# A nanobody against a GCN5 family acetyltransferase

The target is an acetyltransferase of the GCN5 family. Its site combines strands rich in aromatic residues with acidic loops and parts of nearby helices.

Target sequence: MTSAYPLPVDFDKVGDYPARAGAGGGYVWDELLEYRVWMHPERGAPDECDGEDYYYPFATYEEAIEFCQSVEGAEEPLALVLQREHLDEPEPGVYRHVTEPRHAEWPVEFLSRPRRTPDTIPNFLADDAPKNRLEPVSEL

Starting nanobody sequence: QLQLVESGGGLVQAGGSMRLSCAASRNINVYIMGWHRQAPGKQRELVAKILIGGTYYADSVKGRFTISRDNTKNTVYLQMNSLKVEDTAVYYCAARSLKDGTRYWGQGTQVTVSS

Backbone model:
């Protein structure tokens, strides 16, 4: 399958990452870790966790979307990404370079952004940076 | 709390087969169930795990070991065929919660493969 969607950096670790992750954002990504489909009993998913939400991890987007479409109460797939460094935006238009690694759950459309290189964040912060650099590319 | 109890270990000759069982104290539908092992002087390693998207095996056991589950009995199995002396280890059942990522371990069962 030719896919615009990245594969996990380590297939053997799919399902072994912590459930907790940062919110979307941070503007750059280093690695794809897994895809996730969250299940919501209030939307018709089976009630397996005393009313709480739960998720299934997948190695590929194609597996995740196929599963999501085959069941009720599933959310669209998310991507769990590693961000070795990222951009924080504590106020609109104010950016801070963060060098502490984290995991983040992203809408899969955010994977259209380039992977981080040594120049990605410095170029973003330069005075002549394009105004639309932060917006997701709509196509993968 | 999820409790996991392994059984089925023991002594077996090389080339033989053995089946391990792991009984869980509650519904296993929302846990990633798996088996790990630790040989003397070595780090604990993943042997096999079951995800909804498929099963995963360490390269050293592919084609010889099969993980399976019986949700009506809340039990996970490891069928081990064509056993080798190198498979000698304590085998641990493991579960990881799909809600919050909490990991649970059984007490382990010894598997000894003699030549």
């Amino acid at each position: 399958m030719t896919s615009a969607y990245p594969l996990p950096v380590d297939f053997d670790k799919v399902g072994d990452y912590p459930a907790r992750a940062g919110a979307g954002g941070g503007y750059v990504w280093d690695e794809l870790l897994e895809y996730r489909v969250w299940m919501h009993p209030e939307r018709g998913a089976p009630d397996e966790c005393d009313g709480e939400d739960y998720y299934y991890p997948f190695a590929t987007y194609e597996e995740a979307i196929e599963f999501c479409q085959s069941v009720e109460g599933a959310e669209e797939p998310l991507a769990l990404v590693l961000q070795r460094e990222h951009l924080d935006e504590p106020e609109p238009g104010v950016y801070r370079h963060v060098t502490e690694p984290r995991h983040a759950e992203w809408p899969v459309e955010f994977l259209s952004r380039p992977r981080r290189t040594p120049d990605t964040i410095p170029n973003f912060l330069a005075d002549d940076a394009p105004k639309n650099r932060l917006e997701p590319v709509s196509e993968l | 709390q999820l409790q996991l109890v392994e059984s089925g270990g023991g002594l077996v000759q090389a080339g033989g087969s053995m089946r391990l069982s792991c009984a869980a104290s509650r519904n296993i539908n929302v846990y990633i169930m798996g088996w790990h092992r630790q040989a003397p002087g070595k780090q604990r390693e993943l042997v096999a795990k079951i995800l909804i998207g498929g099963t995963y095996y360490a390269d050293s056991v592919k084609g010889r070991f099969t993980i399976s589950r019986d949700n009506t009995k809340n039990t996970v199995y490891l069928q081990m065929n064509s056993l080798k002396v190198e498979d000698t280890a304590v085998y641990y059942c493991a579960a990881r919660s799909l809600k919050d990522g909490t990991r649970y371990w059984g007490q382990g069962t010894q598997v000894t493969v003699s030549s």

All structures and outcomes here are computational predictions, and none has been measured. Residues are numbered sequentially along each chain, not by an antibody scheme. Each trial edits the parent, meaning the best design so far.

At the start, the binder's first recognition loop, CDR1, lies by target Glu48 and Cys49. CDR2 and CDR3 each reach both the aromatic strand around target Tyr56 and the loop around target Asp16.

## The acidic loops and the aromatic strand

Trial 1 puts glutamate in place of Arg103 in the binder's CDR3. The design ranks about the same, so the parent stays. Arginine forms a salt bridge with target Asp16, whereas glutamate finds no lasting partner. Binder Arg96 gains a hydrogen bond to that aspartate's backbone, which may offset the loss.

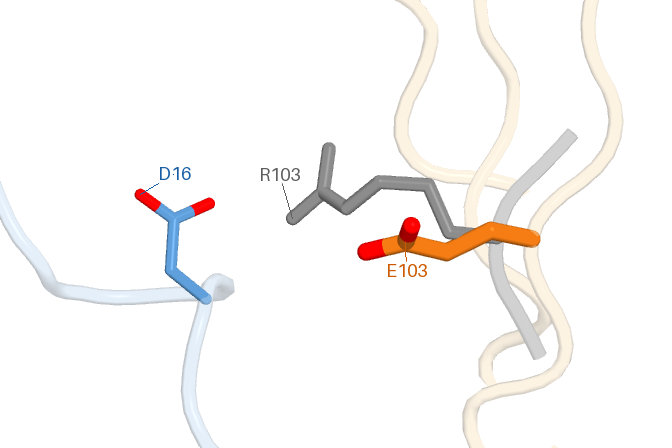
Glutamate in place of binder Arg103 near target Asp16, with the old side chain gray, the new one orange and the target blue. Each close-up shows one of several predicted models, with close polar atoms joined by dashes; the discussion ignores those that don't recur across predictions.

Trial 2 combines lysine in place of Asn27 in CDR1 with valine in place of Ile52 in CDR2. The ranking hardly moves, and neither edit is kept. Lysine turns a hydrogen bond with target Glu48 into a salt bridge, while valine rests against target Tyr56, Phe58 and Phe67 just as isoleucine does. These rings seem to accept either branched, nonpolar side chain.

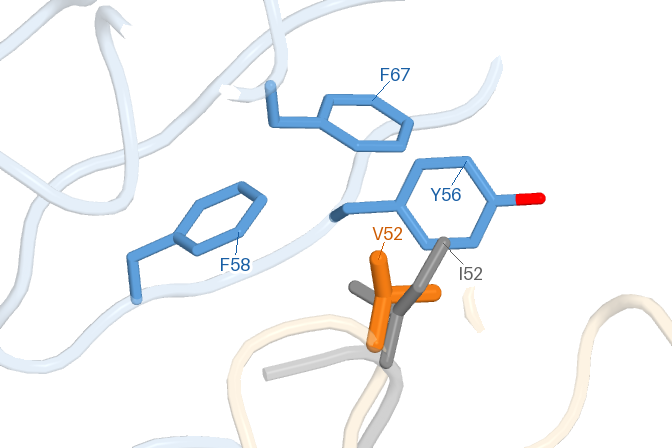
Valine in place of binder Ile52, with target Tyr56, Phe58 and Phe67.

## Along CDR3

Trial 3 introduces tryptophan in place of both Lys99 and Gly101 of the binder. It ranks lower and is dropped. Lysine lies against target Cys49 and Glu52, but its replacement keeps only Cys49, while the other tryptophan meets target Pro18. Either the lost positive charge near an acidic loop or the added bulk could be responsible.

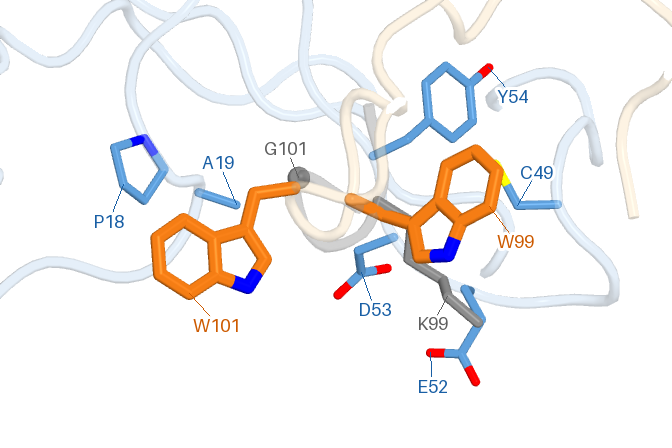
Tryptophans in place of binder Lys99 and Gly101, with target Pro18, Ala19, Cys49 and Glu52.

With alanine in place of binder Asp100, trial 4 ranks far worse than the parent and is discarded. Aspartate only grazes target Ala19, and alanine makes no consistent contact. Binder Lys99 even gains a salt bridge with target Glu52, so the contacts do not explain the fall. Perhaps the aspartate helps shape CDR3, as short polar side chains often do in turns.

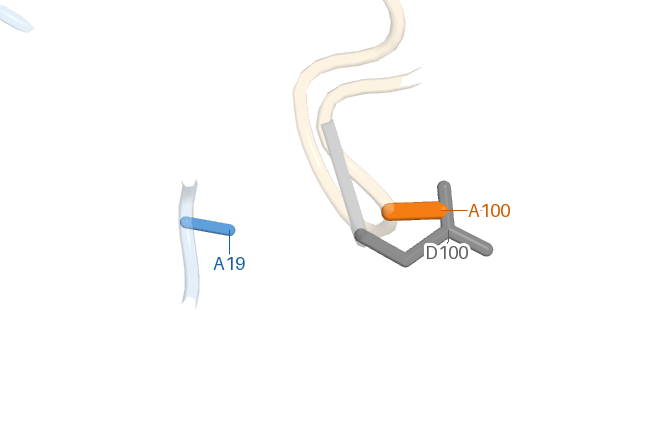
Alanine in place of binder Asp100, beside target Ala19.

Trial 5 has isoleucine in place of Arg96 and tryptophan in place of Asp100, both in CDR3. It ranks far lower, and the parent stands. Arginine hydrogen-bonds to target Tyr55 and to the backbone of target Gly15 and Tyr17, which isoleucine's side chain cannot do. However, the variant cannot be placed reliably on the target, and trial 4 suggests that losing Asp100 could be enough to cause the drop.

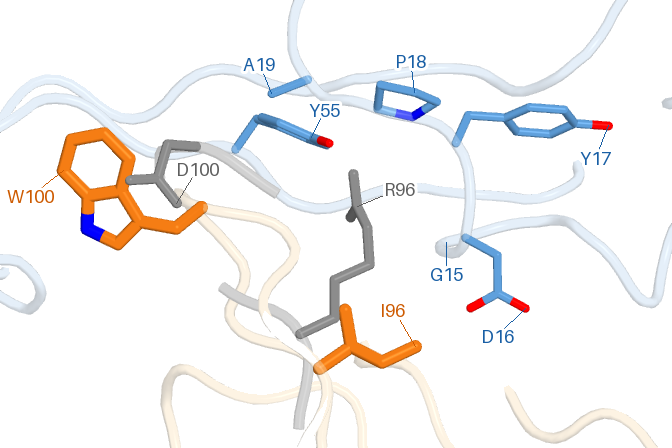
Isoleucine and tryptophan in place of binder Arg96 and Asp100, with target Gly15 through Ala19 and Tyr55.

Trial 6, proline in place of binder Arg103, ranks level with the parent and is not adopted. The salt bridge to target Asp16 passes to binder Arg96, and framework Leu46 settles against target Asp12. Meanwhile, binder Asn27 loses target Glu48 and binder Val30 loses target Tyr54. Arg103 again looks dispensable, at least while Arg96 is present.

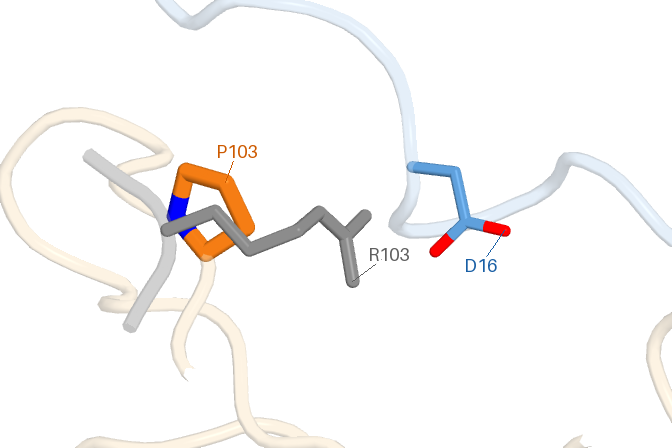
Proline in place of binder Arg103, near target Asp16.

Trial 7 pairs tyrosine in place of Ile52 in CDR2 with phenylalanine in place of Asp100 in CDR3. The pair ranks far worse and is set aside. No dependable arrangement of the complex emerges, so the new contacts are unknown. Tyrosine might crowd the target rings that isoleucine fits against, but the loss of Asp100 is again a possible cause.

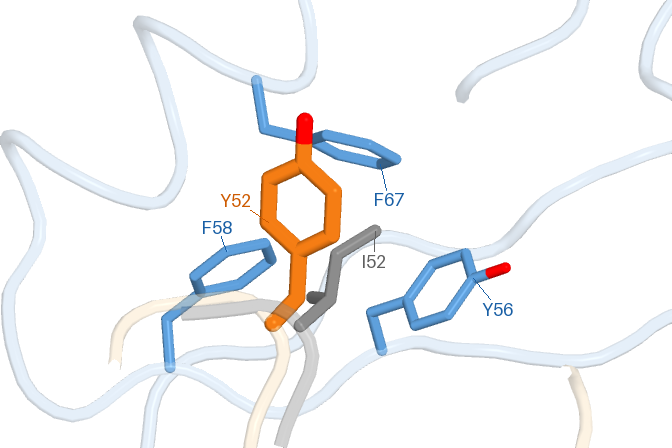
Tyrosine in place of binder Ile52, with target Tyr56, Phe58 and Phe67.

## The CDR1 and CDR2 edges

In trial 8, glycine in place of Val30 in CDR1 ranks higher, and this design becomes the parent. Valine presses against target Glu48, Cys49 and Tyr54, whereas glycine only brushes the first two. Neighbouring contacts shift: binder Arg26 forms a salt bridge with target Asp50, and binder Asn29 meets Glu48 as Asn27 loses its hydrogen bond there. Binder Arg96 also gains a hydrogen bond to the backbone of target Asp16. Glycine's small size and backbone freedom may let the loop settle more comfortably.

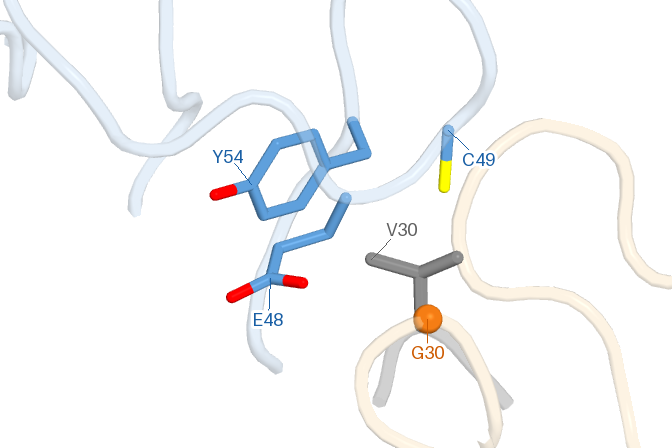
Glycine in place of binder Val30, with target Glu48, Cys49 and Tyr54.

Trial 9 brings tyrosine in place of Arg26 in CDR1 and serine in place of Gly53 in CDR2. The result is expected to be a stronger binder, and both edits carry forward. Tyrosine gives up the salt bridge with target Asp50 and has no stable contact of its own. Serine sits against target Phe58, where glycine only skims that ring and target Glu63. The closer fit may account for the gain, though neither edit is tested alone.

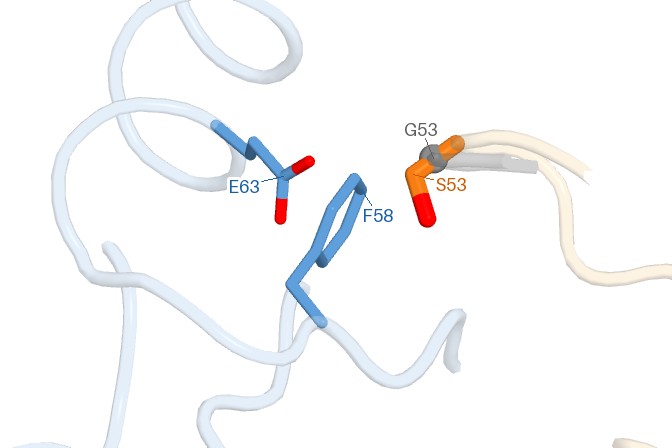
Serine in place of binder Gly53, with target Phe58 and Glu63.

## The target's stretch from Phe11 to Ala19

Trial 10 puts asparagine in place of binder Asp100. Its rank is essentially unchanged, and the parent remains. Both residues touch target Ala19 only lightly. Set beside the alanine result, this suggests that the position needs aspartate's shape and polarity more than its charge.

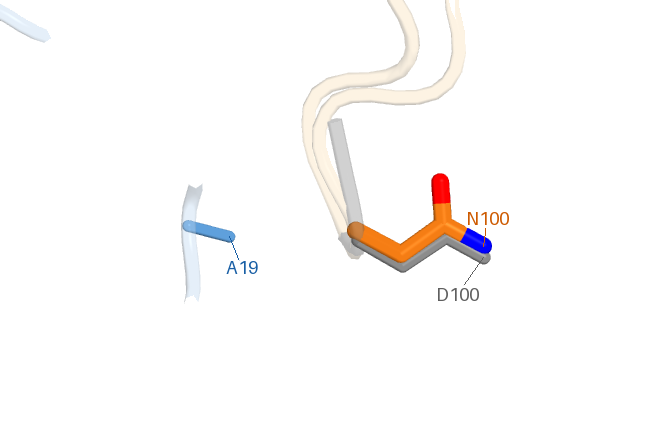
Asparagine in place of binder Asp100, beside target Ala19.

Trial 11 uses leucine in place of the binder's own Tyr56, in CDR2, and glycine in place of Arg96 in CDR3. It ranks better and becomes the parent. The tyrosine has only glancing contact with target Ala59 and Glu63, while leucine lies against target Asp12. Glycine gives up arginine's packing and hydrogen bonds at target Asp16 and Tyr17, but binder Asp100 now forms a backbone-to-backbone hydrogen bond with target Ala19. Removing the long side chain may let CDR3 reseat, although the gain could equally come from the leucine.

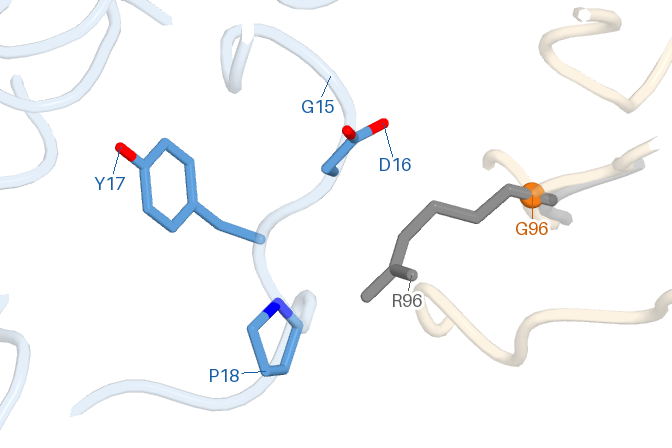
Glycine in place of binder Arg96, with target Gly15, Asp16, Tyr17 and Pro18.

Trial 12 alters CDR2 with tyrosine in place of Lys49 and proline in place of Ile52. It ranks far lower and is dropped, with no trustworthy model of how it docks. In the parent, lysine hydrogen-bonds to the backbone of target Asp12 and Val14 and forms a salt bridge with target Asp16. Neutral tyrosine is unlikely to reproduce that network, and proline may distort the loop facing the aromatic strand. Either could explain the result.

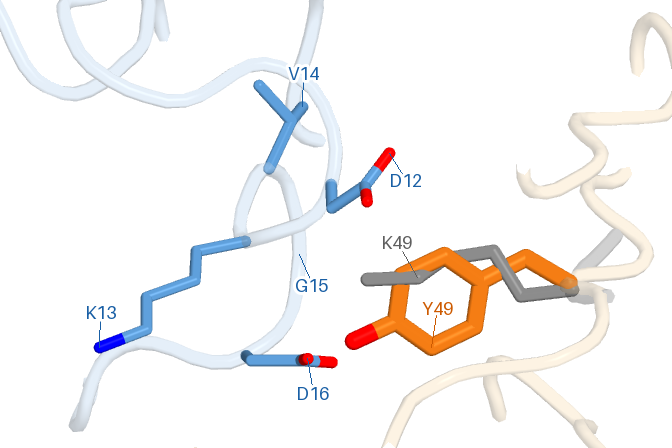
Tyrosine in place of binder Lys49, with the variant laid onto the parent's pose beside target Asp12 through Asp16.

Histidine in place of binder Leu56, in trial 13, leaves the ranking about where it is and is not kept. Histidine retains the contact with target Asp12, adds a hydrogen bond to it and reaches target Phe11. The backbone bond between binder Asp100 and target Ala19 disappears, however, possibly cancelling those gains.

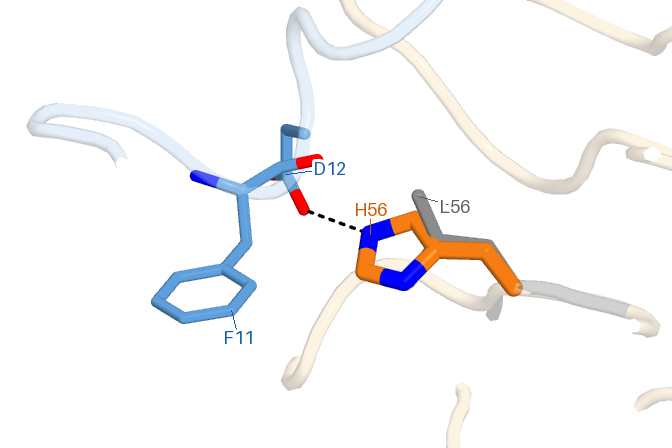
Histidine in place of binder Leu56, with target Phe11 and Asp12.

## The strand edge and its adjoining loop

Trial 14 combines aspartate in place of Ser53 in CDR2 with tyrosine in place of Leu98 in CDR3. This design ranks far worse, so the parent stays. Aspartate still meets target Phe58 but brings a negative charge close to target Glu63. Tyrosine preserves leucine's contacts with target Tyr54 and Tyr56 and its backbone hydrogen bond with target Tyr55, and adds target Pro57. Since the old contacts survive, charge repulsion is a plausible cause, though a cost from the larger ring cannot be excluded.

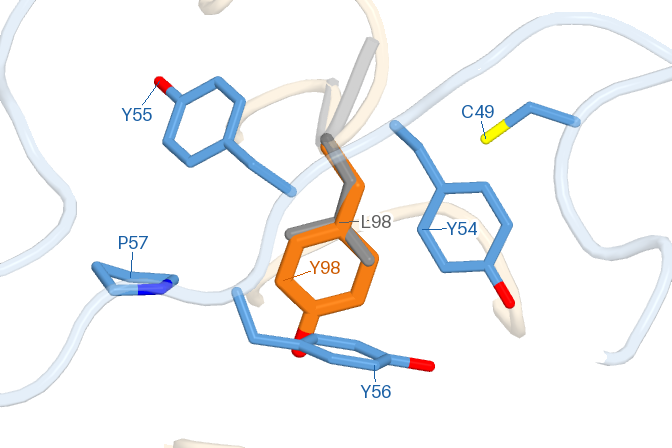
Tyrosine in place of binder Leu98, with target Cys49 and Tyr54 through Pro57.

Trial 15 puts tryptophan in place of Leu98 and phenylalanine in place of Lys99, both in CDR3. It ranks far below the parent and is discarded. The variant's position on the target is too uncertain to read contacts from. Adjacent large rings may not fit where leucine pairs with the target strand and lysine lies against target Cys49 and Glu52.

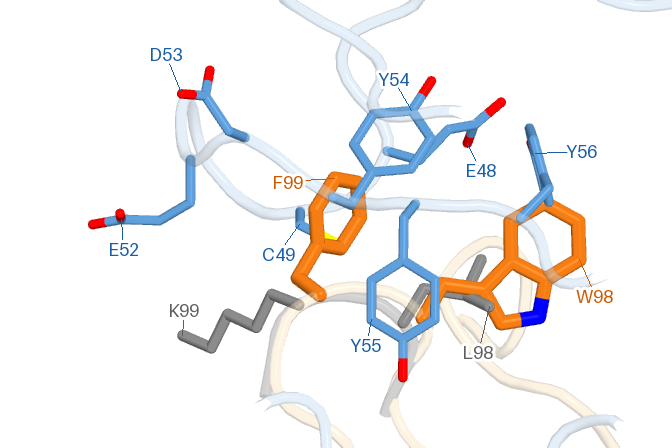
Tryptophan and phenylalanine in place of binder Leu98 and Lys99, laid onto the parent's pose near target Cys49 and Glu52 through Tyr56.

Trial 16, serine in place of binder Lys99, ranks on a par with the parent, which is retained. Serine keeps target Cys49 but loses target Glu52, and the backbone bond from binder Asp100 to target Ala19 also goes. A positive charge thus seems unnecessary here, making bulk or the accompanying edits likelier explanations for trials 3 and 15.

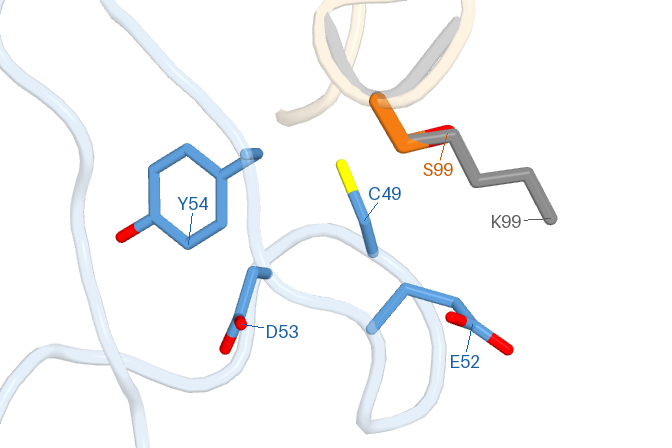
Serine in place of binder Lys99, with target Cys49, Glu52, Asp53 and Tyr54.

## The whole interface

The best design comes from trial 11. It carries tyrosine in place of Arg26, glycine in place of Val30, serine in place of Gly53, leucine in place of Tyr56 and glycine in place of Arg96. It ranks far higher than the starting nanobody, and its interface is predicted with confidence.

Final sequence: QLQLVESGGGLVQAGGSMRLSCAASYNINGYIMGWHRQAPGKQRELVAKILISGTLYADSVKGRFTISRDNTKNTVYLQMNSLKVEDTAVYYCAAGSLKDGTRYWGQGTQVTVSS

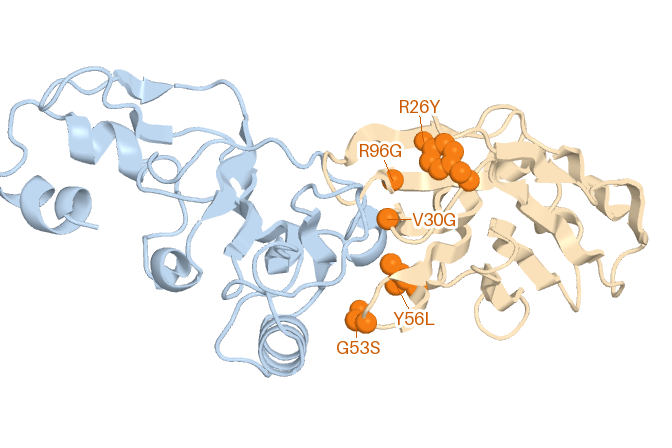
The final complex, with the target pale blue, the binder pale orange and side chains that differ from the start as orange spheres.

The predictions favor a binder that covers the target's aromatic strand with moderately sized nonpolar side chains: Ile32, Ile52 and Leu98, the last also pairing with the strand's backbone. Binder Lys49 appears to anchor the loop around target Asp16, although it is never edited alone. Binder position 100 seems to need a short polar residue, aspartate or asparagine, despite its modest contact.

Around this core, the predictions favor glycine at binder position 30 and, as pairs, Tyr26 with Ser53 and Leu56 with Gly96. The binder's charges at positions 99 and 103 look optional in the settings tried. The predictions argue against nonpolar residues at position 100 and, less certainly because the edits come in pairs, against a negative charge near target Glu63, tyrosine or proline at binder position 52, and large rings across binder positions 98 to 101.